Designing a minibinder against an AsnC family regulator

The target was an AsnC family transcriptional regulator from Verrucomicrobiota, or possibly one domain of it. Its binding site consisted of an exposed strand edge, a neighbouring helix and the loops around them.

Target sequence: MEKLLKLITDGEALSTEQMGKILGLTRDELDAEFQKLIDANILLGWRAVLNPDVDDSMVHAAIELRINPERDGGFDKLAQRISKFDQVDSCFLMSGAYDLLLFVKAKSLRGVASFVYEKLATIGGVTSTATHFFLKTYKQQGFIIQKDSANGDRLMYSP

Starting binder, 63 residues: REKELLYKLKDKGLRPLVYVEVKGGTTYEYIVYKVDEDGNITEVALKTDDEDEFLDALKKAVQ

The predicted pose of the binder on its target:
Amino acid sequence: MEKLLKLITDGEALSTEQMGKILGLTRDELDAEFQKLIDANILLGWRAVLNPDVDDSMVHAAIELRINPERDGGFDKLAQRISKFDQVDSCFLMSGAYDLLLFVKAKSLRGVASFVYEKLATIGGVTSTATHFFLKTYKQQGFIIQKDSANGDRLMYSP
Amino acid sequence: REKELLYKLKDKGLRPLVYVEVKGGTTYEYIVYKVDEDGNITEVALKTDDEDEFLDALKKAVQ
């Protein structure tokens, strides 16, 4: 389990066959190990990390929310409700001047603003929002995203 | 097209922000900050409560 976790989190695009060879496991044994991670709620899912330029229509933003927890039974209930919106990629309870940090996506700048106006600002307990648009992404999930040199650099072996 | 707009805004040192205050009635504030090469805010290039004015100004700013 520990060795498999290291392999799948190191960011190398290993095939099932390659992982089995490294771990000394048959295909069936490797599949069973993956199932153990899923059943334990350790492996939540699979997602490719793509260059954000692949979809040049998609806009990403960070939204800071200030909330009044007394109205909706605390931060957890409100955060769970907000996390169900498809526009929300991430939702974090924060230490500091604001309560929740959201990473959101939409098909346009207007789409982000409309999501805030129509969905977030109307939720009971939300007292203010501040939306900051991603202008350029340099690194995401451990992957460097420099287009002109990225073809070589992204494929470079890290330690 | 939206990604290209965002890249051009970055190159021009322009940073859009949307602020909504809900207490005492909902108010909207659309702001464009201008920053220098060190990332310091040097001016408020636009402040409006009109979403269309905000979006139009962003598109014009990158022409």
């Amino acid at each position: 389990m520990e060795k498999l976790l290291k392999l799948i989190t190191d960011g190398e695009a290993l095939s099932t066959e390659q992982m089995g060879k490294i771990l000394g496991l048959t295909r069936d044994e490797l599949d069973a190990e993956f199932q153990k991670l899923i059943d334990a709620n350790i492996l939540l899912g699979w997602r490719a990390v793509l260059n954000p330029d692949v979809d040049d229509s998609m806009v990403h933003a960070a939204i800071e929310l200030r909330i009044n927890p007394e109205r909706d039974g605390g931060f957890d209930k409100l955060a769970q409700r907000i996390s169900k919106f498809d526009q929300v990629d991430s939702c974090f309870l924060m230490s500091g001047a604001y309560d929740l940090l959201l990473f959101v996506k939409a098909k346009s700048l207007r789409g982000v603003a409309s999501f805030v106006y129509e969905k977030l600002a109307t939720i009971g307990g939300v007292t203010s929002t501040a939306t900051h648009f991603f202008l350029k992404t340099y690194k995401q999930q451990g992957f460097i995203i420099q287009k002109d040199s990225a073809n070589g650099d992204r494929l470079m072996y890290s330690p | 097209r939206e990604k290209e707009l965002l890249y051009k805004l970055k190159d021009k040192g322009l940073r859009p922000l949307v602020y909504v205050e809900v207490k005492g009635g909902t108010t909207y504030e659309y702001i464009v900050y201008k920053v220098d090469e060190d990332g310091n805010i040097t001016e408020v290039a636009l402040k409006t409560d009109d979403e269309d004015e905000f979006l139009d100004a962003l598109k014009k700013a990158v022409q």

The binder's first strand paired with the target's, with Val18, Val20 and Val22 making backbone hydrogen bonds to target Thr131, Thr129 and Thr127. Its first helix lay against target Val59, Leu109, Leu135 and Lys136, and its second helix met target Arg110.

All structures were computed, and each outcome was inferred from the predicted interface rather than measured. Every variant was built on and compared with the template, meaning the best design so far. Substitutions always refer to the binder.

In the presence of Tyr7Ile + Glu21Ser + Val22Phe, predicted binding was greatly diminished. Tyr7 had hydrogen-bonded to target Asp53, which an isoleucine side chain cannot do, and Val22 had rested on target Ala121 and Thr127, where phenylalanine may have been too bulky. No reliable complex emerged to test either idea.

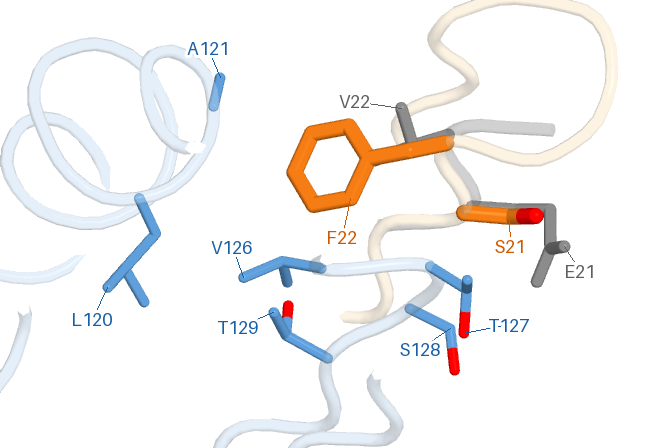
Val22Phe and Glu21Ser, with old side chains in gray, new ones in orange, and target residues including Ala121, Thr127 and Ser128 in blue. Dashes in these pictures mark polar contacts in a single prediction; the text follows the consensus of the predictions, so the two can differ.

With Glu2Tyr + Val22Asn + Glu51Asp, the binder was predicted to grip the target far worse. Glu2, near the start of the first helix, had hydrogen-bonded to the backbone of target Leu109, while Glu51 had formed a salt bridge with target Arg110. The variant could not be placed with confidence, leaving the cause unresolved.

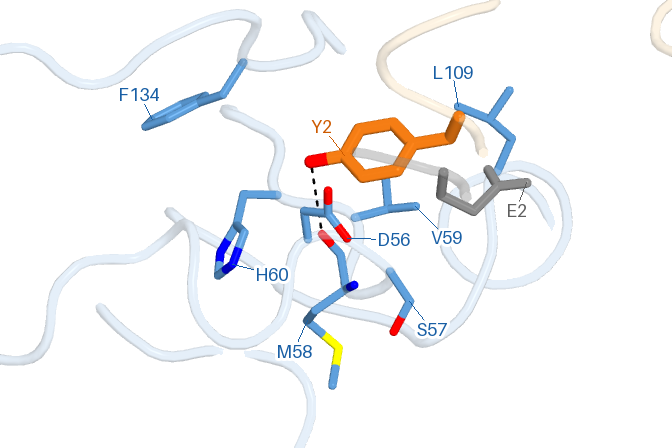
Glu2Tyr, shown with target Asp56, Val59 and Leu109.

After Leu17Ser + Val22Arg + Leu55Tyr, the modelled interaction was essentially undisturbed, and the template stayed. Ser17 traded packing for a hydrogen bond to target His132. Arg22 still lay against target Ala121 and bonded to its backbone and that of Ile123, while Tyr55 bonded to the backbone of target Leu109 and Arg110. New hydrogen bonds often bring little, because polar groups must give up water to form them.

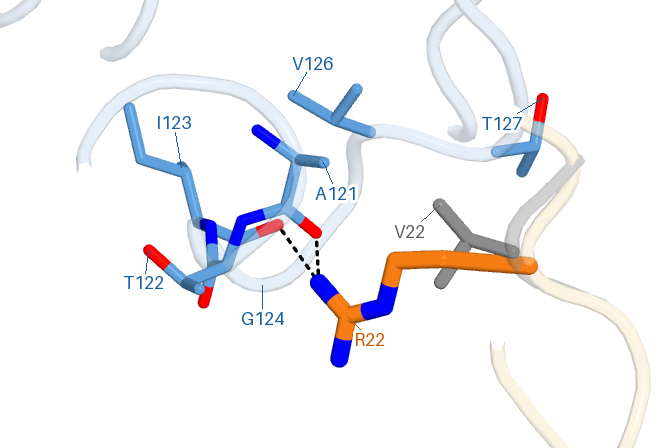
Val22Arg, shown with target Ala121, Thr122, Ile123 and Thr127.

When Glu2His + Leu14Ala + Leu58Lys went into the binder, predicted affinity fell sharply. Both leucines had only grazed the target, but they may have supported the binder's own fold, and replacing Glu2 put its bond to target Leu109 at risk. There was no dependable pose from which to judge.

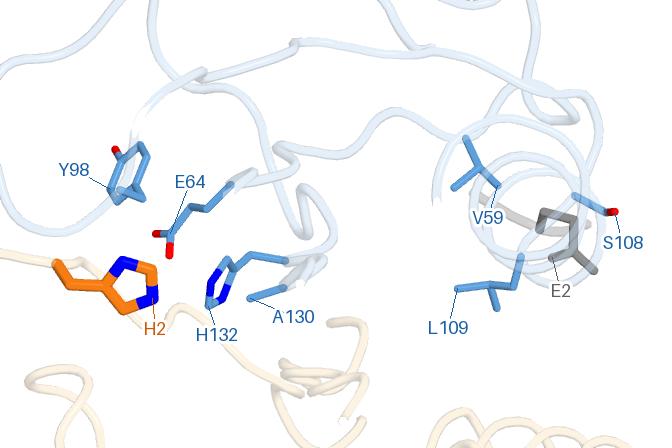
Glu2His, overlaid on the template's pose, with target Val59, Ser108 and Leu109.

In the presence of Glu2Asp alone, computed binding appeared unaffected, and the template was kept. The shorter acid preserved the hydrogen bond to the backbone of target Leu109. That residue lies at the start of a helix, where exposed backbone amides generally welcome a carboxylate, which may be why either acid served.

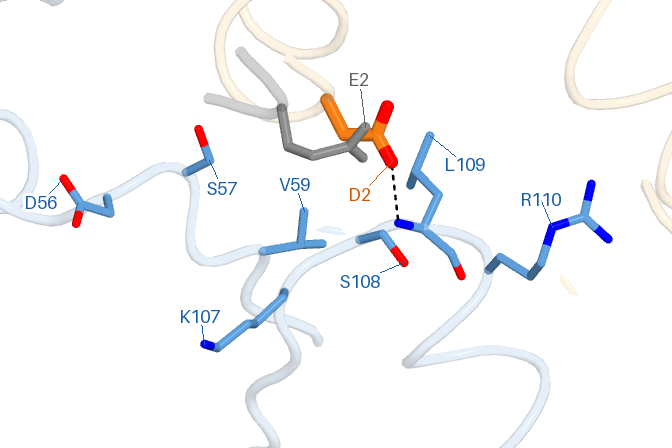
Glu2Asp, shown with target Ser108, Leu109 and Arg110.

With Pro16Glu, the binder was expected to grip the target worse. Pro16, in the first strand, had rested against target Phe133. A flexible, charged side chain probably made a poorer partner for that aromatic ring, although the variant's placement was too uncertain to show this.

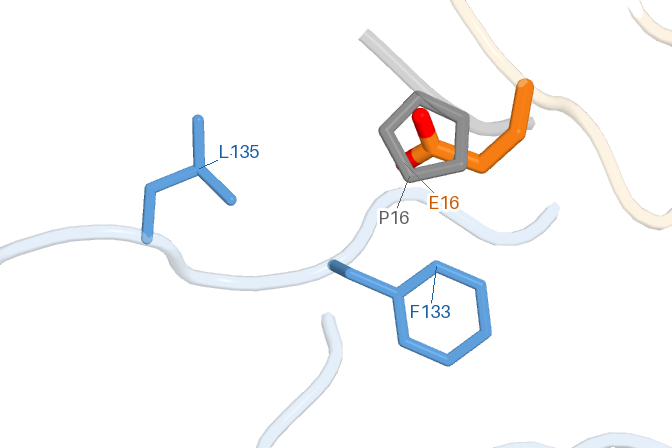
Pro16Glu, shown with target Phe133 and Leu135.

Due to Lys10Ser + Tyr28Thr, the predicted interaction was reinforced, and this variant became the template. Lys10 had held a positive charge close to target Lys136, whereas serine touched both that lysine and target Leu135 without the repulsion. In the second strand, Thr28 largely withdrew from target Tyr117, and binder Thr26 made contact instead. Either substitution could have supplied the gain.

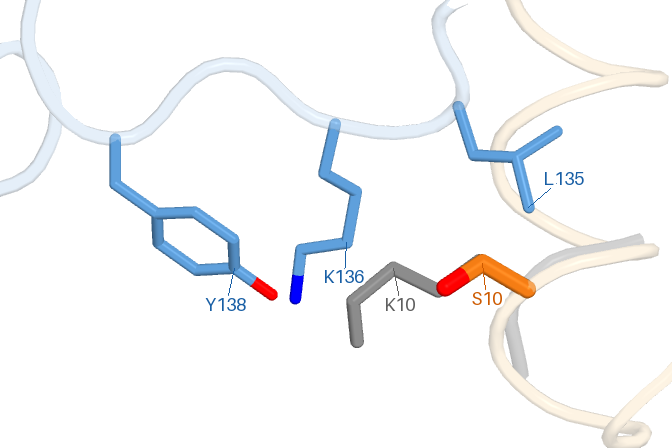
Lys10Ser, shown with target Leu135, Lys136 and Tyr138.

When Glu4Leu + Tyr7Met + Thr28Trp were introduced, predicted affinity fell steeply. Glu4 had made no steady contact, Tyr7 had leaned on target Lys136, and Thr28 had only brushed target Tyr117. Losing the ring at position 7 or crowding position 28 might have mattered, but no trustworthy arrangement was obtained.

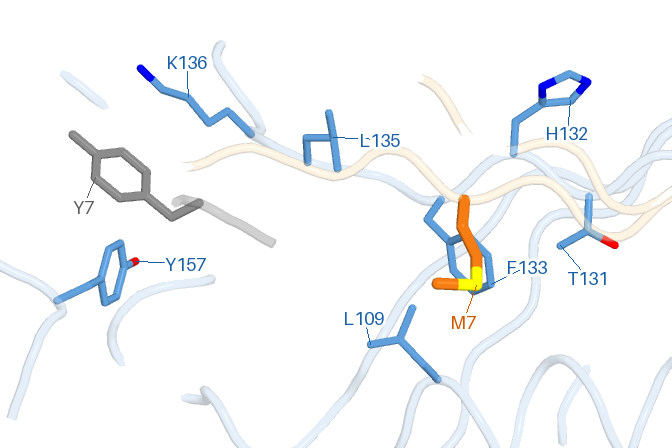
Tyr7Met, overlaid on the template's pose, with target Phe133, Leu135 and Lys136.

In the presence of Ser10Asp + Val20Gln + Val22Tyr, modelled binding was diminished. Yet Asp10 gained a salt bridge to target Lys136, Gln20 reached target Val116, and Tyr22 added target Val126, with the strand pairing intact. These contacts did not explain the decline.

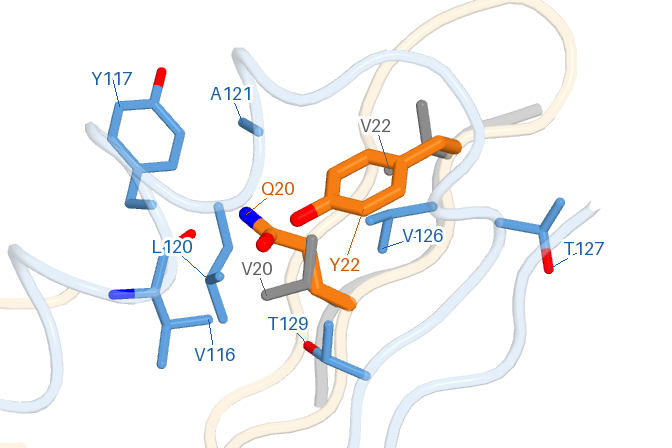
Val22Tyr and Val20Gln, shown with target Val116, Ala121, Val126 and Thr129.

With Glu2Gly + Pro16Ile + Glu21Arg, the predicted grip was far worse, and no convincing complex formed. Glycine removed the side chain that had bonded to target Leu109, and it also tends to loosen helices. The proline against target Phe133 was lost at the same time, so the effects could not be separated.

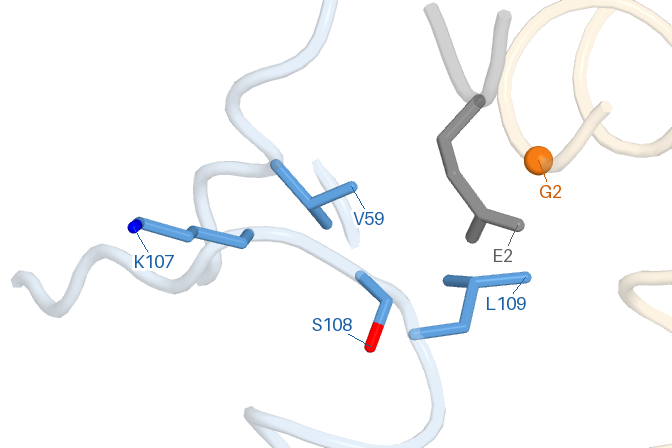
Glu2Gly, shown with target Val59, Ser108 and Leu109.

Due to Val20Asn, the computed interaction was strongly reinforced, and the substitution joined the template. Valine had held target Thr129 only through the backbone. Asparagine kept that pairing and added a side-chain hydrogen bond to the same residue, suggesting that its short amide suited the polar strand edge. Farther away, binder Arg1 gained a salt bridge with target Asp56, and binder Glu2 settled against target Leu109.

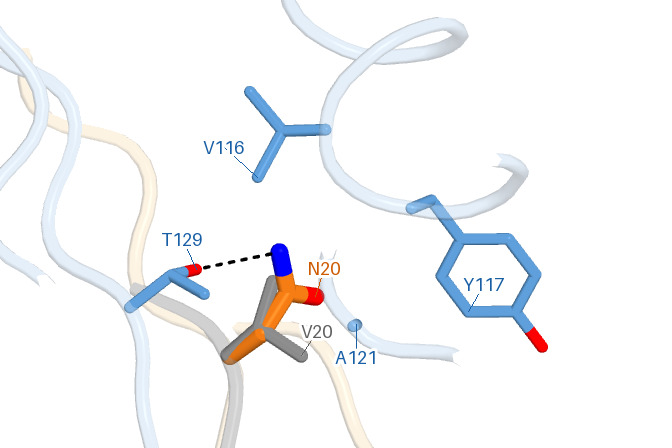
Val20Asn, shown with target Val116, Tyr117, Ala121 and Thr129.

When Glu2Phe + Asp11Tyr + Asn20Tyr were put in, expected affinity dropped a long way. Aromatic rings replaced the side chains that had hydrogen-bonded to target Leu109 and Thr129 and formed a salt bridge with target Lys136. Any of those changes could have mattered, and the new binding geometry was uncertain.

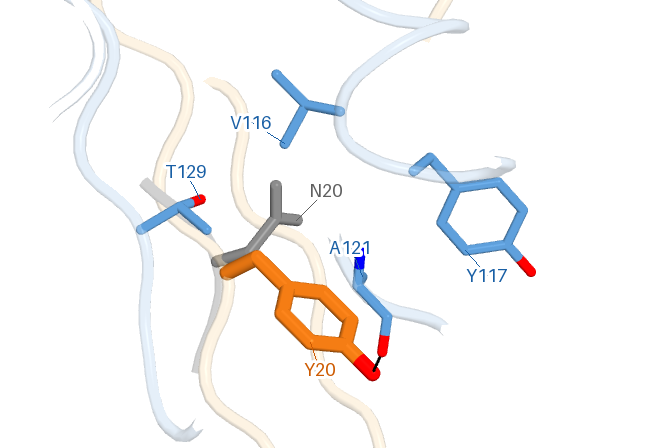
Asn20Tyr, shown with target Val116, Tyr117 and Thr129.

In the presence of Val22Asn alone, predicted binding was greatly diminished. Asn22 stayed paired with target Thr127 and gained hydrogen bonds to the backbone of target Ala121 and Val126, but lost valine's packing on Ala121. Some distant contacts also shifted. Nonpolar contact was probably worth more here than the new bonds, which would fit the earlier tolerance of Arg22, whose long side chain had preserved the packing.

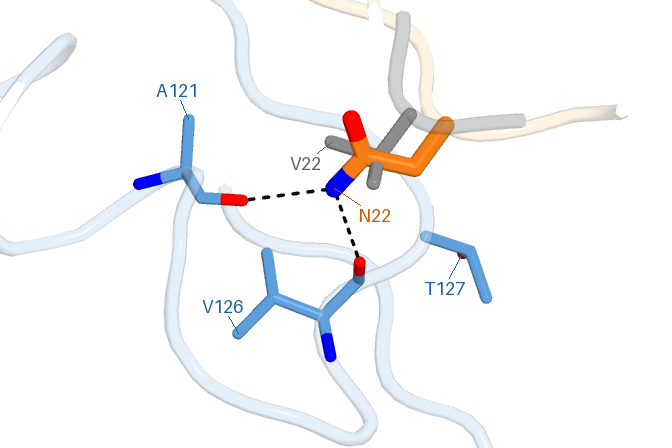
Val22Asn, shown with target Ala121, Val126 and Thr127.

With Glu21Tyr + Leu58Phe, the binder was modelled as gripping worse. Tyr21 only skimmed target Thr127 and Ser128, as glutamate had. Phe58, in the second helix, pressed on target Leu109 while binder Glu2 lost its packing there, so the larger ring may have displaced a useful contact.

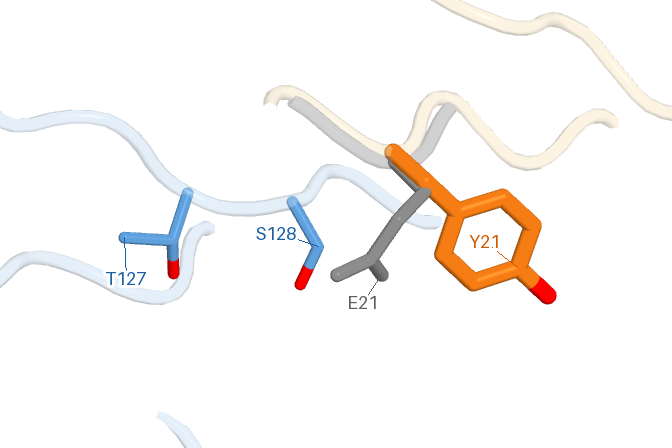
Glu21Tyr, shown with target Thr127 and Ser128.

Due to Glu4Phe + Leu6His + Tyr7Asp, the predicted interaction was severely undermined. Leu6 had sat among target Val59, Leu109 and Leu135, but the more polar histidine retained only Leu135. Asp7 scarcely reached target Lys136, and binder Glu2 lost its hold on target Ser108 and Leu109. Although Phe4 found target Asp53 and Asp56, the first helix appeared less well seated.

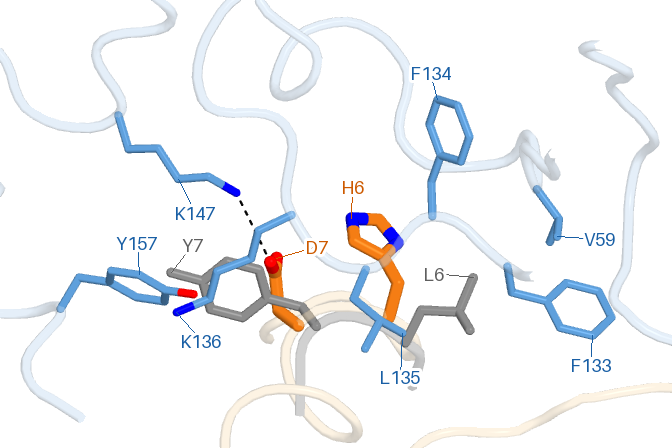
Leu6His and Tyr7Asp, shown with target Val59, Phe133, Leu135 and Lys136.

When Glu2Asp + Leu14Val + Tyr19Lys went in, predicted affinity rose, and all three were carried into the template. Their own contacts hardly changed: Asp2 held target Ser108 and Leu109, Val14 grazed target Leu135, and Lys19 lay on target Ala130. Binder Asn20 gained a further hydrogen bond to target Thr129, while binder Lys3 shifted to target Ser57 and binder Arg1 lost its salt bridge. A subtle reseating may have helped, but no single substitution could be credited, and Glu2Asp had been neutral on the earlier template.

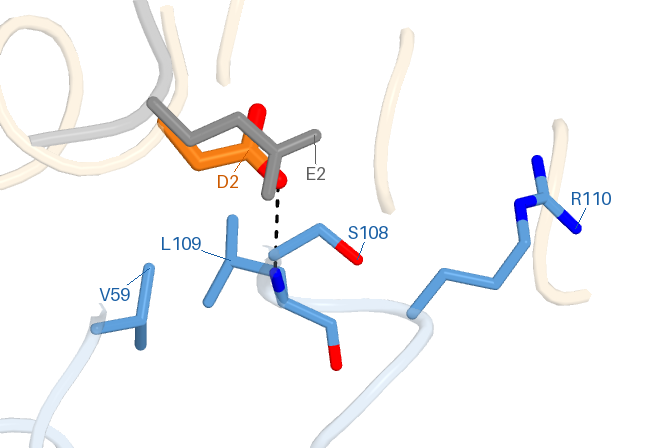
Glu2Asp, shown with target Val59, Ser108, Leu109 and Arg110.

In the presence of Leu17Glu + Lys19Arg + Glu21Lys, computed binding appeared unaffected, so the template stayed. Glu17 still touched target His132, Arg19 still touched target Ala130, and Lys21 remained peripheral. Alternate residues of a strand point the same way, and this face was probably exposed enough to water to accept charges.

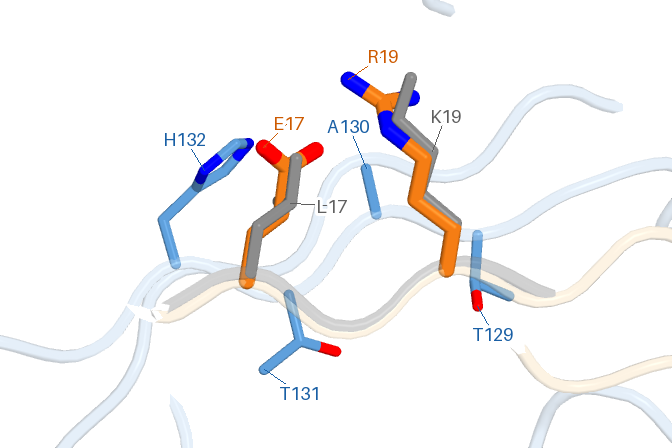
Leu17Glu and Lys19Arg, shown with target Ala130 and His132.

With Leu6Phe + Asn20Ser + Glu21Asp, the predicted grip was far worse. Phe6 touched the same hydrophobic residues as leucine, Ser20 kept the hydrogen bonds to target Thr129, and Asp21 stayed at the margin. Contacts shifted near the binder's amino terminus, including a loss of Asp2 packing on target Leu109, but nothing clearly accounted for so large a drop.

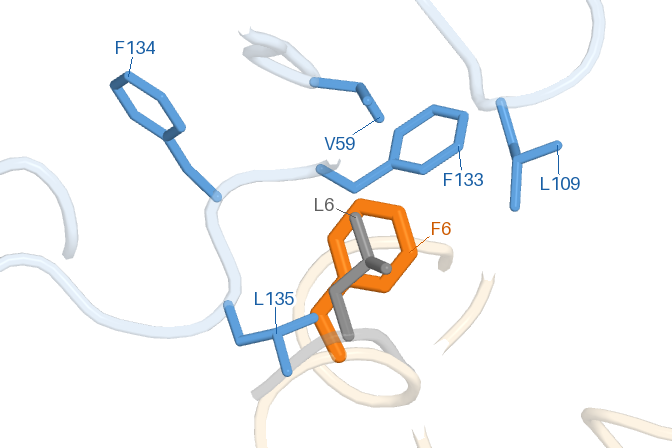
Leu6Phe, shown with target Val59, Leu109, Phe133 and Leu135.

Due to Asn20Lys, the modelled interaction was badly undermined. Lysine stretched to target Val116 and Tyr117 but kept only the backbone pairing with target Thr129, and binder Lys19 lost contact with target Ala130. The likely costs were the loss of asparagine's additional bonds and a charge placed beside a largely nonpolar surface.

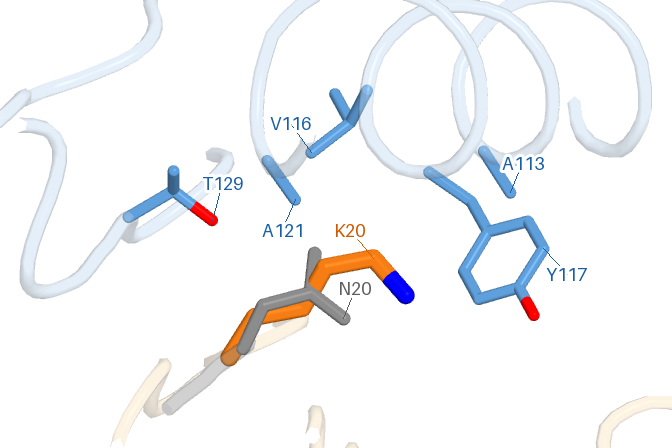
Asn20Lys, shown with target Val116, Tyr117 and Thr129.

The best design overall carried Glu2Asp + Lys10Ser + Leu14Val + Tyr19Lys + Val20Asn + Tyr28Thr. It was predicted to bind far better than the starting binder, with a confidently modelled interface.

Its sequence: RDKELLYKLSDKGVRPLVKNEVKGGTTTEYIVYKVDEDGNITEVALKTDDEDEFLDALKKAVQ

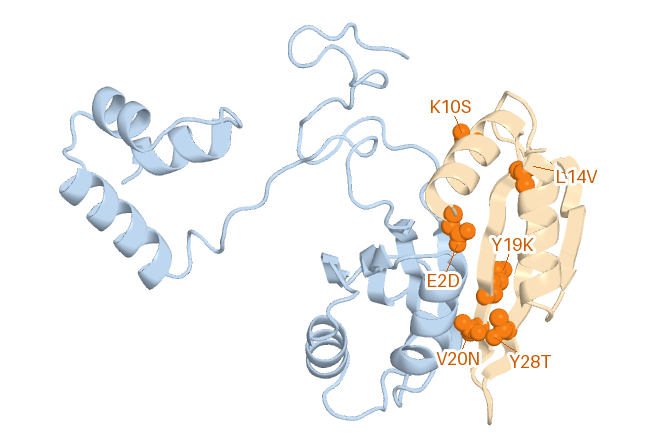
The whole final complex, with the target in pale blue, the binder in pale orange, and side chains that differ from the start as orange spheres.

The predictions favored a binder strand paired through positions 18, 20 and 22 with target Thr131, Thr129 and Thr127. The clearest preferences were for asparagine at position 20, bonding to target Thr129, and valine at position 22, packing on target Ala121. Proline at position 16 suited target Phe133, while positions 17, 19 and 21 tolerated charged side chains.

In the helices, the evidence came mostly from combined substitutions and was less direct. The favored designs had an acid at position 2 for the backbone of target Leu109, leucine at position 6 for the hydrophobic patch, and Tyr7, a small neutral Ser10 and an acidic Asp11 around target Lys136. They also retained Glu51 and Asp52 against target Arg110.

The predictions argued against lysine at position 20, asparagine at 22 and glutamate at 16. More tentatively, they disfavored other large residues at 20, aromatic rings at 6 or 22, and losing the acid at 2 or the tyrosine at 7. Matching each side chain's size and polarity to its patch of the target was a better guide to predicted binding than simply adding contacts.